# An antibody Fv against a lipoyl-binding domain

The binder covered a patch of short strands and connecting loops on a lipoyl-binding domain-containing protein from Bacillota. The patch mixed charged and polar side chains, exposed backbone and some nonpolar surface.

Target: MAKYEVNMPKFGATMEDGEIVEWYKNVGDPVKKGDKLCSIMTEKLTNDLEAMHDGTLTEISTQVGEKANCGDIIGYIED

Starting Fv: VH: QVQLKQSDAELVKPGASVKISCKASGYTFTDYGIHWVKQKPEQGLDWIGYINPSGGDTKYNEKFKDKVTLTADKSSSTASMHLNSLTSEDSAVYFCKRYDSRHYYWGQGTTLTVSS VL: DILMTQSHKFMSTSVGDRVSITCKASQDIKKYLAWYQQKPGRSPKVLIYSASNRATGVPDRFTGSGSGTDFTLTISNVQSEDLTDYFCQQSNRLPFTFGVGTKLELK

The predicted pose of the binder on its target:
């Protein structure tokens, strides 16, 4: 069983942080690689974060309405 | 449109086992985890655990891990909770539930009565 | 496990009044708190998620507030259908845990 970090992505060179607008998946939900996990708003745009691994979303560390710096852990996927 | 339909009330004897089912409709069963909750009269609610119906992965509240086994059948879109070695402490209403970001869907509840 | 405490098991009110129901977590749960309403013989219905967001179809008279350890559900202009049970649930960490509930009754 592997445990994978879900990290706040860096969508552009000037991005420092992002705000979670919506989680499309919740704790206990199935996740497949490429699935949209959440919507992230930056200064200029809103983009979806896609899962990098198959598994179960086991933890959400940054909730809707909260910000995280690029690279921060915002959740975990376990297989 | 999303519905979680639970099996009928059960009256069982101590020491027996029982299966409580939760049939999902109105959405793709393998897209959402199914959570289970125990409610005893006047004592509140306990979270039992969840099952990922896509791969069968489970997580249990430690207090239930030796009592409960969760399963999911993709072909019937049904999650099931198996309770073993029943005692009067297992008498309760049991709910299945599924999250949406804006909606929380609960089954109607299944009453289990363990009586000698 | 995170203990969720609702200090009042019963609260009395009148139709048209404003009432506040409290929930206290034994440790910081940030805003990972939901409020449920449950009528006798029915399954719970979510009113508030993430401490302050109203669920779809929930009337404006229901508001949630708080973060960290202290949370409040406020019902303004209480209606007769609001005289039922309310409880909180934390989702900050497993196992998820619930308050034992507060029954809102007619004064």
């Amino acid at each position: 069983m592997a445990k994978y970090e879900v990290n706040m992505p860096k969508f552009g060179a000037t991005m420092e942080d992002g705000e979670i607008v919506e989680w499309y998946k919740n704790v206990g939900d199935p996740v497949k690689k490429g699935d949209k996990l959440c919507s992230i708003m930056t200064e200029k745009l809103t983009n979806d974060l896609e899962a990098m691994h198959d598994g179960t979303l086991t933890e959400i560390s940054t909730q809707v309405g909260e910000k995280a710096n690029c690279g921060d852990i915002i959740g975990y996927i376990e297989d | 449109q999303v519905q979680l339909k639970q099996s009928d009330a059960e009256l069982v004897k101590p020491g027996a086992s029982v299966k409580i089912s939760c049939k999902a409709s109105g959405y793709t069963f393998t897209d959402y985890g199914i959570h289970w909750v125990k409610q005893k009269p006047e004592q509140g609610l306990d979270w039992i655990g969840y099952i990922n119906p896509s791969g069968g992965d489970t997580k249990y509240n430690e207090k239930f891990k030796d009592k409960v086994t969760l399963t999911a059948d993709k072909s019937s879109s049904t999650a099931s909770m198996h309770l073993n070695s029943l005692t009067s402490e297992d008498s309760a209403v049991y709910f299945c539930k599924r999250y949406d970001s804006r909606h929380y869907y609960w089954g109607q509840g299944t009453t289990l009565t363990v009586s000698s | 496990d995170i203990l969720m405490t609702q200090s009042h098991k019963f609260m009395s009110t009148s139709v048209g009044d404003r009432v506040s129901i409290t929930c206290k977590a034994s440790q910081d749960i940030k805003k990972y708190l939901a409020w449920y309403q449950q009528k006798p013989g029915r399954s719970p219905k979510v009113l508030i998620y993430s401490a302050s967001n109203r669920a779809t179809g929930v009337p404006d008279r229901f508001t949630g507030s708080g973060s960290g350890t202290d949370f409040t559900l406020t019902i303004s202009n209480v209606q007769s259908e609001d005289l039922t049970d309310y409880f909180c649930q934390q989702s900050n960490r497993l196992p998820f845990t619930f308050g034992v509930g507060t029954k809102l009754e007619l004064k």

Numbering is sequential along each chain, including the heavy (VH) and light (VL) domains. All structures and binding effects here were computed, and none was measured. Each variant was made from, and compared with, the best design so far.

## The VH loops around target G28 and P30

The first variant was VH Y32F/G33Q. VH Y32 had grazed target D29 and P30, and the backbone of VH G33 had hydrogen-bonded to D29. Predicted binding was far weaker, and no reliable pose emerged. Glutamine may have been too large for a position so close to the target, though the edits were not separated. The starting design stayed.

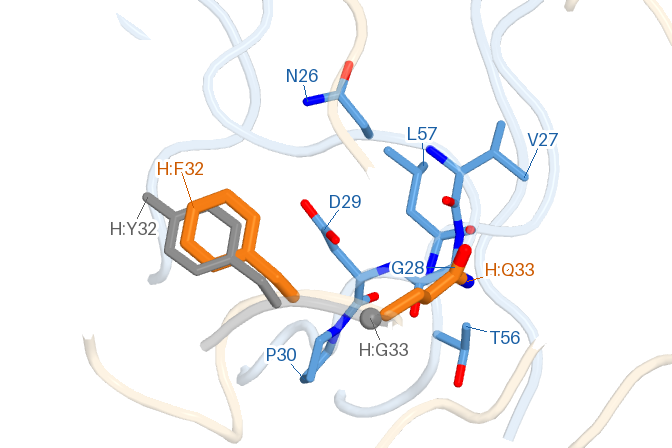
VH Y32F/G33Q overlaid on the earlier pose near target G28, D29 and P30, with old side chains gray, new ones orange and target residues blue. Only one of the repeated predictions is pictured each time, with dashes for its possible hydrogen bonds; only those that persist from model to model count as bonds in the text.

VH Y50R/D57N replaced a ring that lay against target G28 and T56, and an aspartate that brushed target T56, E78 and D79. This variant was dropped, with much weaker predicted binding and an uncertain pose. A flexible, charged arginine may have been a poor substitute for a flat ring.

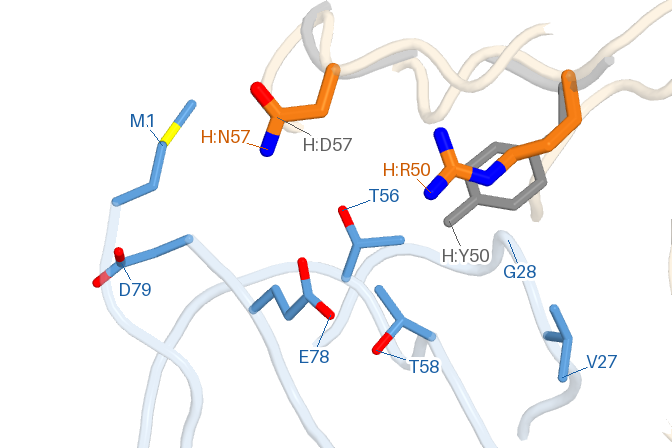
VH Y50R/D57N overlaid on the earlier pose near target G28, T56, E78 and D79.

Next came VH D31F/N52Q. VH D31 had made a backbone hydrogen bond to target K25, while VH N52 rested on target P30 and hydrogen-bonded to T56. Predicted binding fell sharply, the complex could not be modelled with confidence, and neither edit was kept. Glutamine's extra carbon could have carried the amide past T56, although the new phenylalanine could also have been responsible.

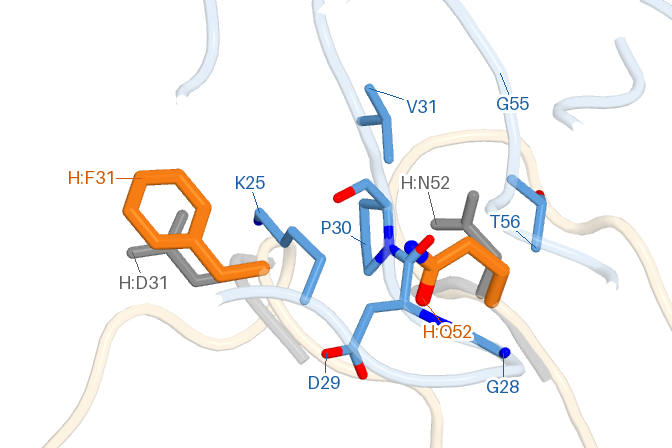
VH D31F/N52Q overlaid on the earlier pose near target K25, P30 and T56.

VH Y32T/K59M changed the tyrosine skimming target D29 and P30, along with a lysine salt-bridged to target E78. Predicted binding was again far weaker, without a dependable pose, so the start remained best. Methionine cannot form that bridge, and threonine may have supported the loop less well than a ring.

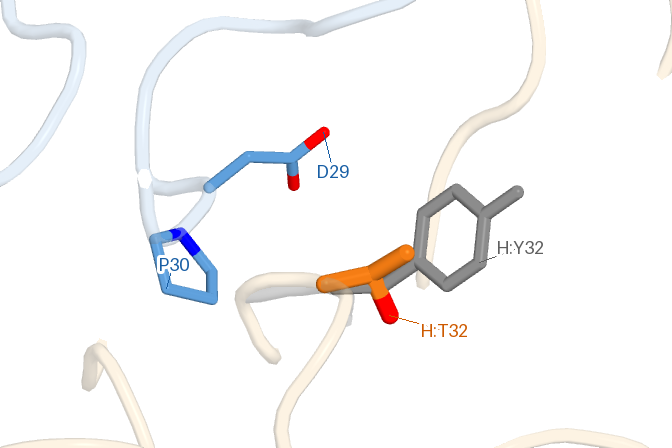
VH Y32T beside target D29 and P30.

VH G33A/Y99F altered the glycine bonded to target D29 and a tyrosine lying against target N26. Predicted binding was stronger, and this became the best design so far. VH A33 kept the backbone bond and added packing on target G28, VH F99 stayed on N26, and VH S101 gained hydrogen bonds and packing with target W23. VH Y50 lost target T56, VH P53 lost target P30, and the VH K59 bridge disappeared. A methyl group plausibly filled a small gap over G28, but neither edit could be credited alone.

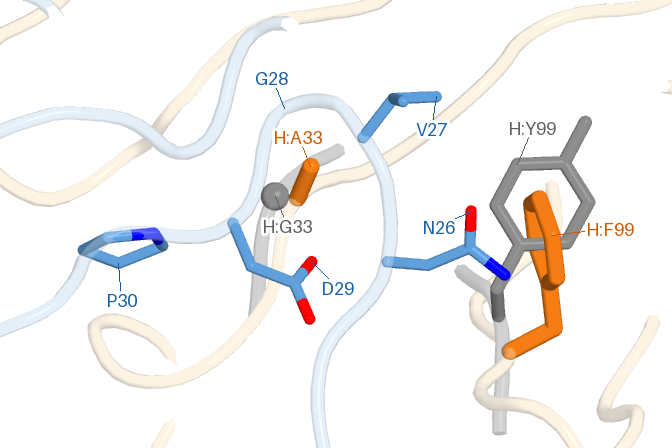
VH G33A/Y99F beside target N26, G28 and D29.

## VL against target I60 to E66

VL Y32F removed the hydroxyl from a tyrosine that hydrogen-bonded to the backbone of target S61 and Q63 and lay against T62, Q63 and E66. Predicted binding became much stronger, and the edit was carried forward. The ring now covered target I60, S61, T62 and Q63. VL K30 gained a hydrogen bond to the S61 backbone and contact with E66, and VL K31 met Q63. Without a hydroxyl to accommodate, the ring apparently seated better, while a neighbour took over some of the polar bonding.

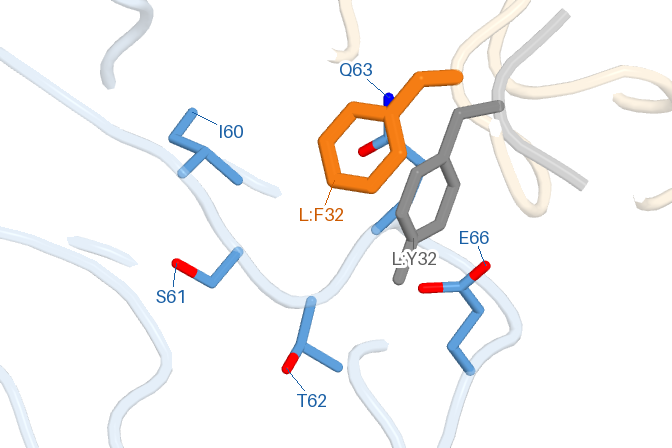
VL Y32F beside target I60, S61, T62, Q63 and E66.

## CDR-H2 and CDR-H3

VH N52H/S101Y put rings in place of the asparagine at target P30 and T56 and a serine hydrogen-bonded to target E22. The pair was discarded, with far weaker predicted binding and no trustworthy pose. Either ring might have crowded a site suited to a short polar group.

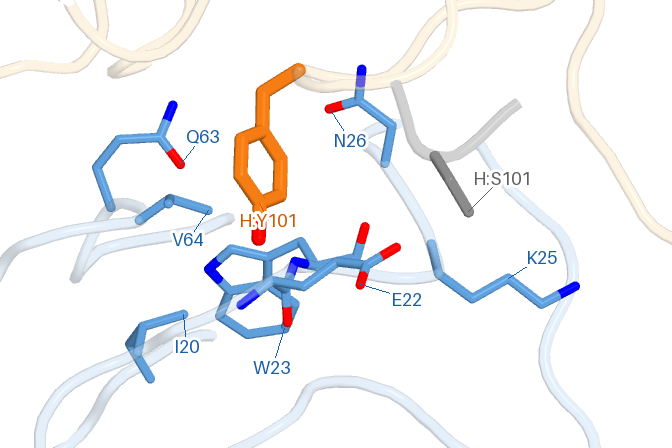
VH S101Y overlaid on the earlier pose near target E22, W23 and N26.

In VH S54D/H103D, the serine had rested on target P30 and the histidine had no steady target contact. Stronger predicted binding made this the best design so far. VH D54 stayed on P30 and formed a salt bridge with target K32, while VH D103 remained out of steady contact. The new charge pair was the likeliest explanation, although an indirect effect of D103 could not be excluded.

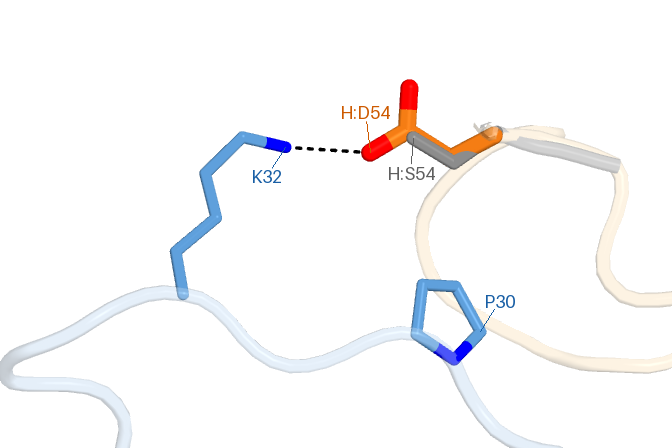
VH S54D beside target P30 and K32.

VH N52L/D54Y then replaced two residues resting on target P30, the first also bonded to T56 and the second to K32. Predicted binding was much weaker, the pose was unresolved, and the variant was set aside. Leucine cannot hydrogen-bond through its side chain and tyrosine lacks the negative charge, so this site probably needed more than nonpolar bulk.

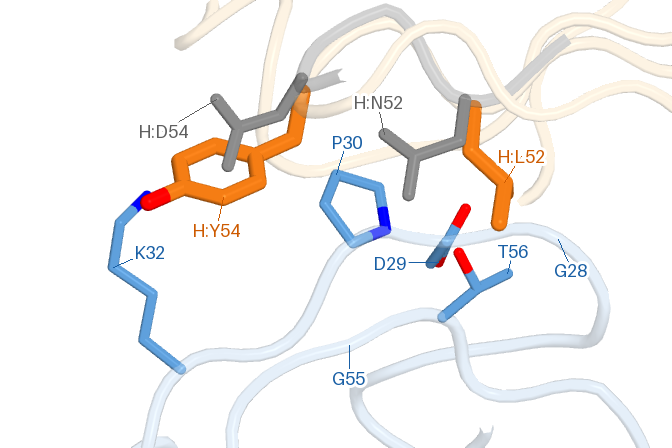
VH N52L/D54Y overlaid on the earlier pose near target P30, K32 and T56.

## Around target V64 and V27

VL S50V changed a serine nestled against target Q63 and V64. It left predicted binding far weaker, so serine stayed. The valine touched only Q63, VL K30 lost target E66, and VL K31 lost Q63 and its backbone bond to E66. The branched side chain may have nudged the neighbouring VL loop away from the target.

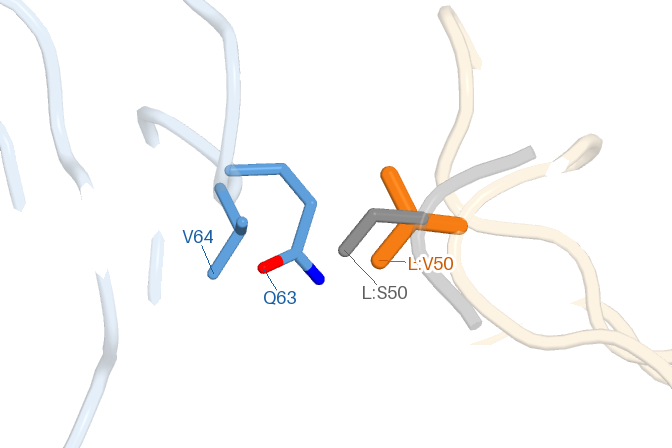
VL S50V beside target Q63 and V64.

VH H35W enlarged a histidine that hydrogen-bonded to the backbone of target V27. Predicted binding weakened, and histidine was retained. Tryptophan kept the bond and added packing on V27, but VL K31 lost target Q63. The larger ring may have disturbed the fit elsewhere, though the contacts did not clearly explain the result.

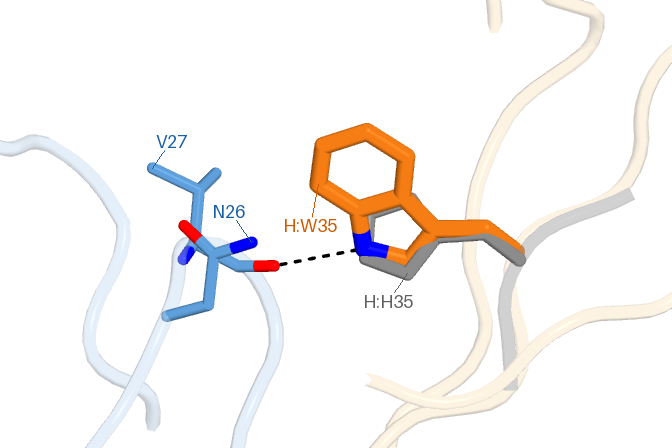
VH H35W beside target N26 and V27.

VH Y104H replaced a tyrosine with no steady target contact. Predicted binding was essentially unchanged, and the edit was not adopted. Histidine made no lasting contact either, consistent with a position outside the interface.

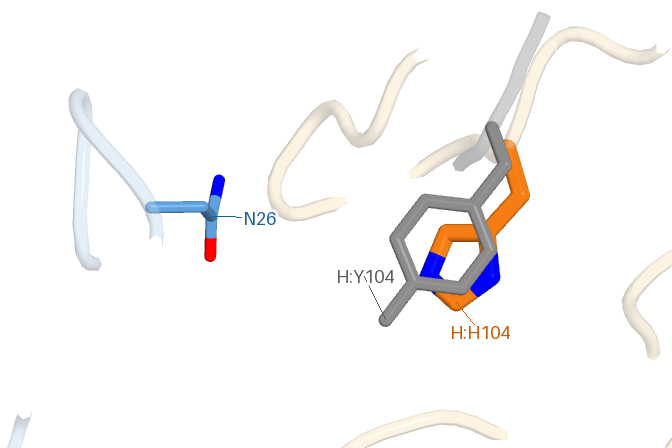
VH Y104H with target N26.

## CDR-L1 and the first two VH loops

VL K30L/F32L changed the lysine that engaged the target S61 backbone and E66, and the ring spanning target I60 to Q63. Much weaker predicted binding ruled the pair out. VL L30 only brushed E66, and VL L32 reached only Q63. VL K31 also lost Q63 and its backbone bond to E66, and VL S50 lost target V64. The leucines seemed to supply neither the lysine's hydrogen bond nor the ring's broad face.

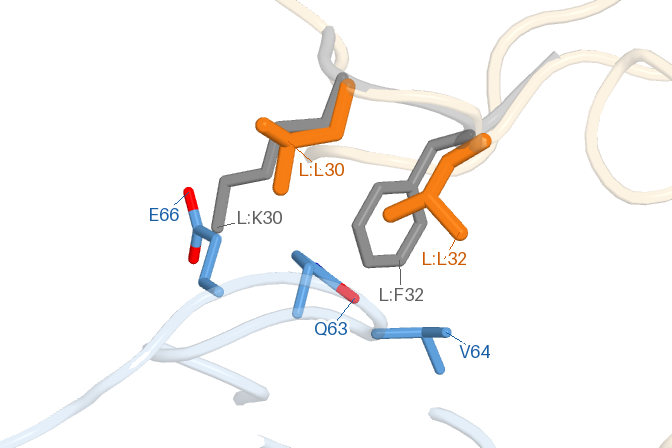
VL K30L/F32L near target Q63, V64 and E66, with the earlier binder overlaid on this variant's pose.

Before VH Y32Q/D57G, the tyrosine lay against target D29 and the aspartate hydrogen-bonded to target T56. Predicted binding was weaker for this variant, which was not kept. VH Q32 still touched D29, VH G57 had no steady contact, and VH K59 regained its bridge to target E78. That bridge apparently could not offset losing the T56 bond, the aromatic ring or both.

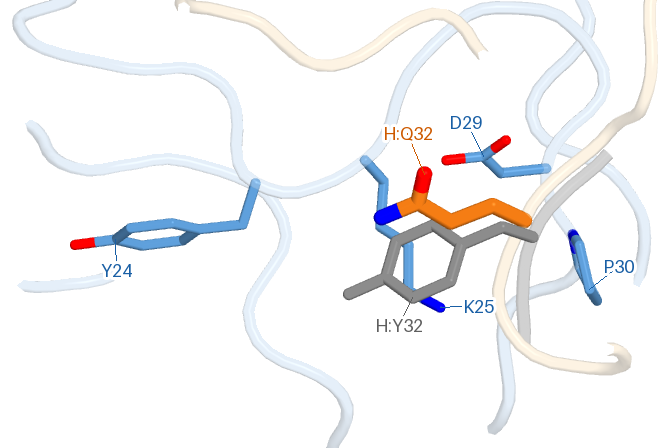
VH Y32Q beside target K25, D29 and P30.

VH T30R was combined with VL F32Y. The threonine had grazed target P30, and the phenylalanine had covered target I60 to Q63. Predicted binding dropped steeply, and the best design so far stood. VH R30 still only grazed P30. VL Y32 hydrogen-bonded to target E66 and the S61 and Q63 backbone, but no longer packed on I60, S61 or T62. VL K30 lost its S61 bond, and VL K31 lost Q63 and its backbone bond to E66. This largely reversed the VL Y32F changes, pointing to the hydroxyl as the likely cause.

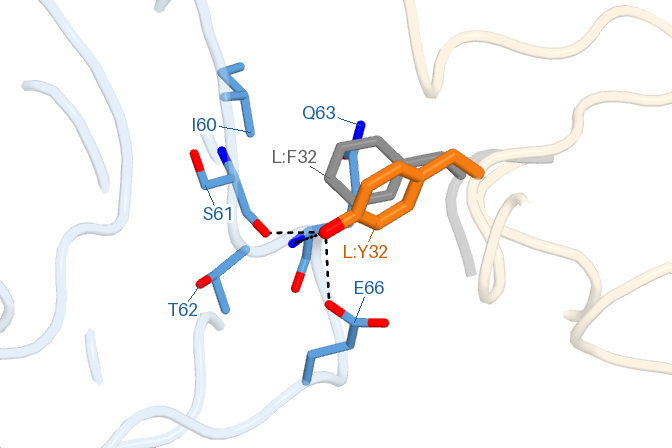
VL F32Y beside target I60, S61, T62, Q63 and E66.

VH Y50P replaced the ring lying on target V27 and G28. With far weaker predicted binding, it was not taken forward. The binder adopted a different pose, in which proline scarcely reached G28. Proline offers little flat surface and may also have distorted the strand.

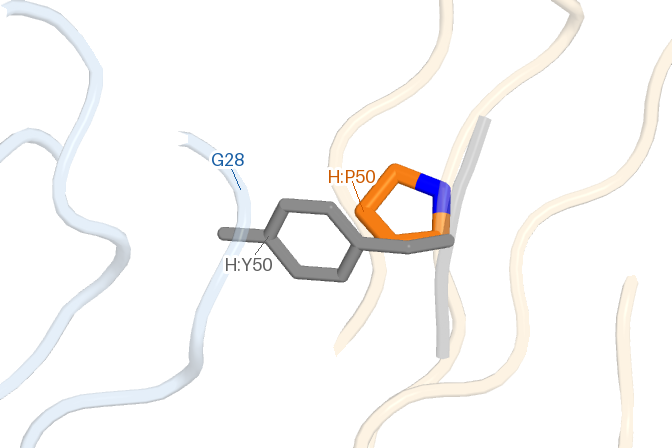
VH Y50P near target G28, with the earlier binder overlaid on this variant's pose.

## What the predictions favor

The overall best design carried VH G33A/S54D/Y99F/H103D and VL Y32F. Its interface was modelled with confidence, and its predicted binding was far stronger than that of the start.

Final Fv: VH: QVQLKQSDAELVKPGASVKISCKASGYTFTDYAIHWVKQKPEQGLDWIGYINPDGGDTKYNEKFKDKVTLTADKSSSTASMHLNSLTSEDSAVYFCKRFDSRDYYWGQGTTLTVSS VL: DILMTQSHKFMSTSVGDRVSITCKASQDIKKFLAWYQQKPGRSPKVLIYSASNRATGVPDRFTGSGSGTDFTLTISNVQSEDLTDYFCQQSNRLPFTFGVGTKLELK

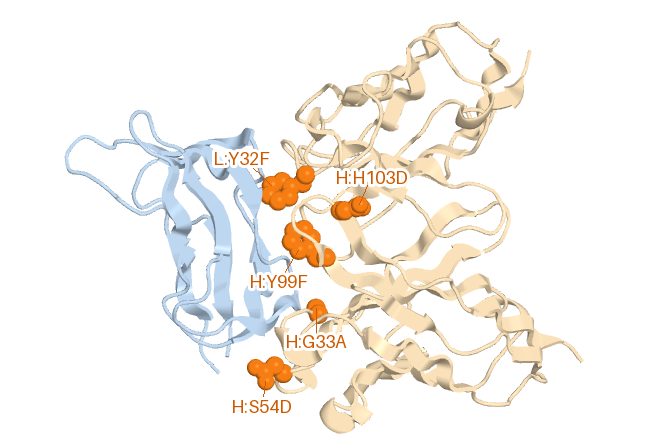
The whole final complex, with the target pale blue, the binder pale orange and side chains that differ from the start as orange spheres.

Along target I60 to E66, the predictions favored a flat aromatic without a hydroxyl at VL 32 and a small serine at VL 50. Both preferences rested on single edits. VL K30 and K31 supplied polar contacts beside them.

Along target N26 to P30, they favored a close fit: alanine at VH 33, histidine at VH 35 and aromatic rings at VH 50 and 99. Short polar side chains suited the surrounding sites, with VH N52 and D57 at target T56, VH D54 at target K32 and VH S101 at target E22. Apart from VH 35 and 50, this VH evidence came from paired edits and was less certain.

The predictions argued against tyrosine at VL 32, valine at VL 50, tryptophan at VH 35 and proline at VH 50, and more tentatively against replacing VH N52. Added hydrogen bonds or bulk were not favored when they came at the expense of neighbouring contacts.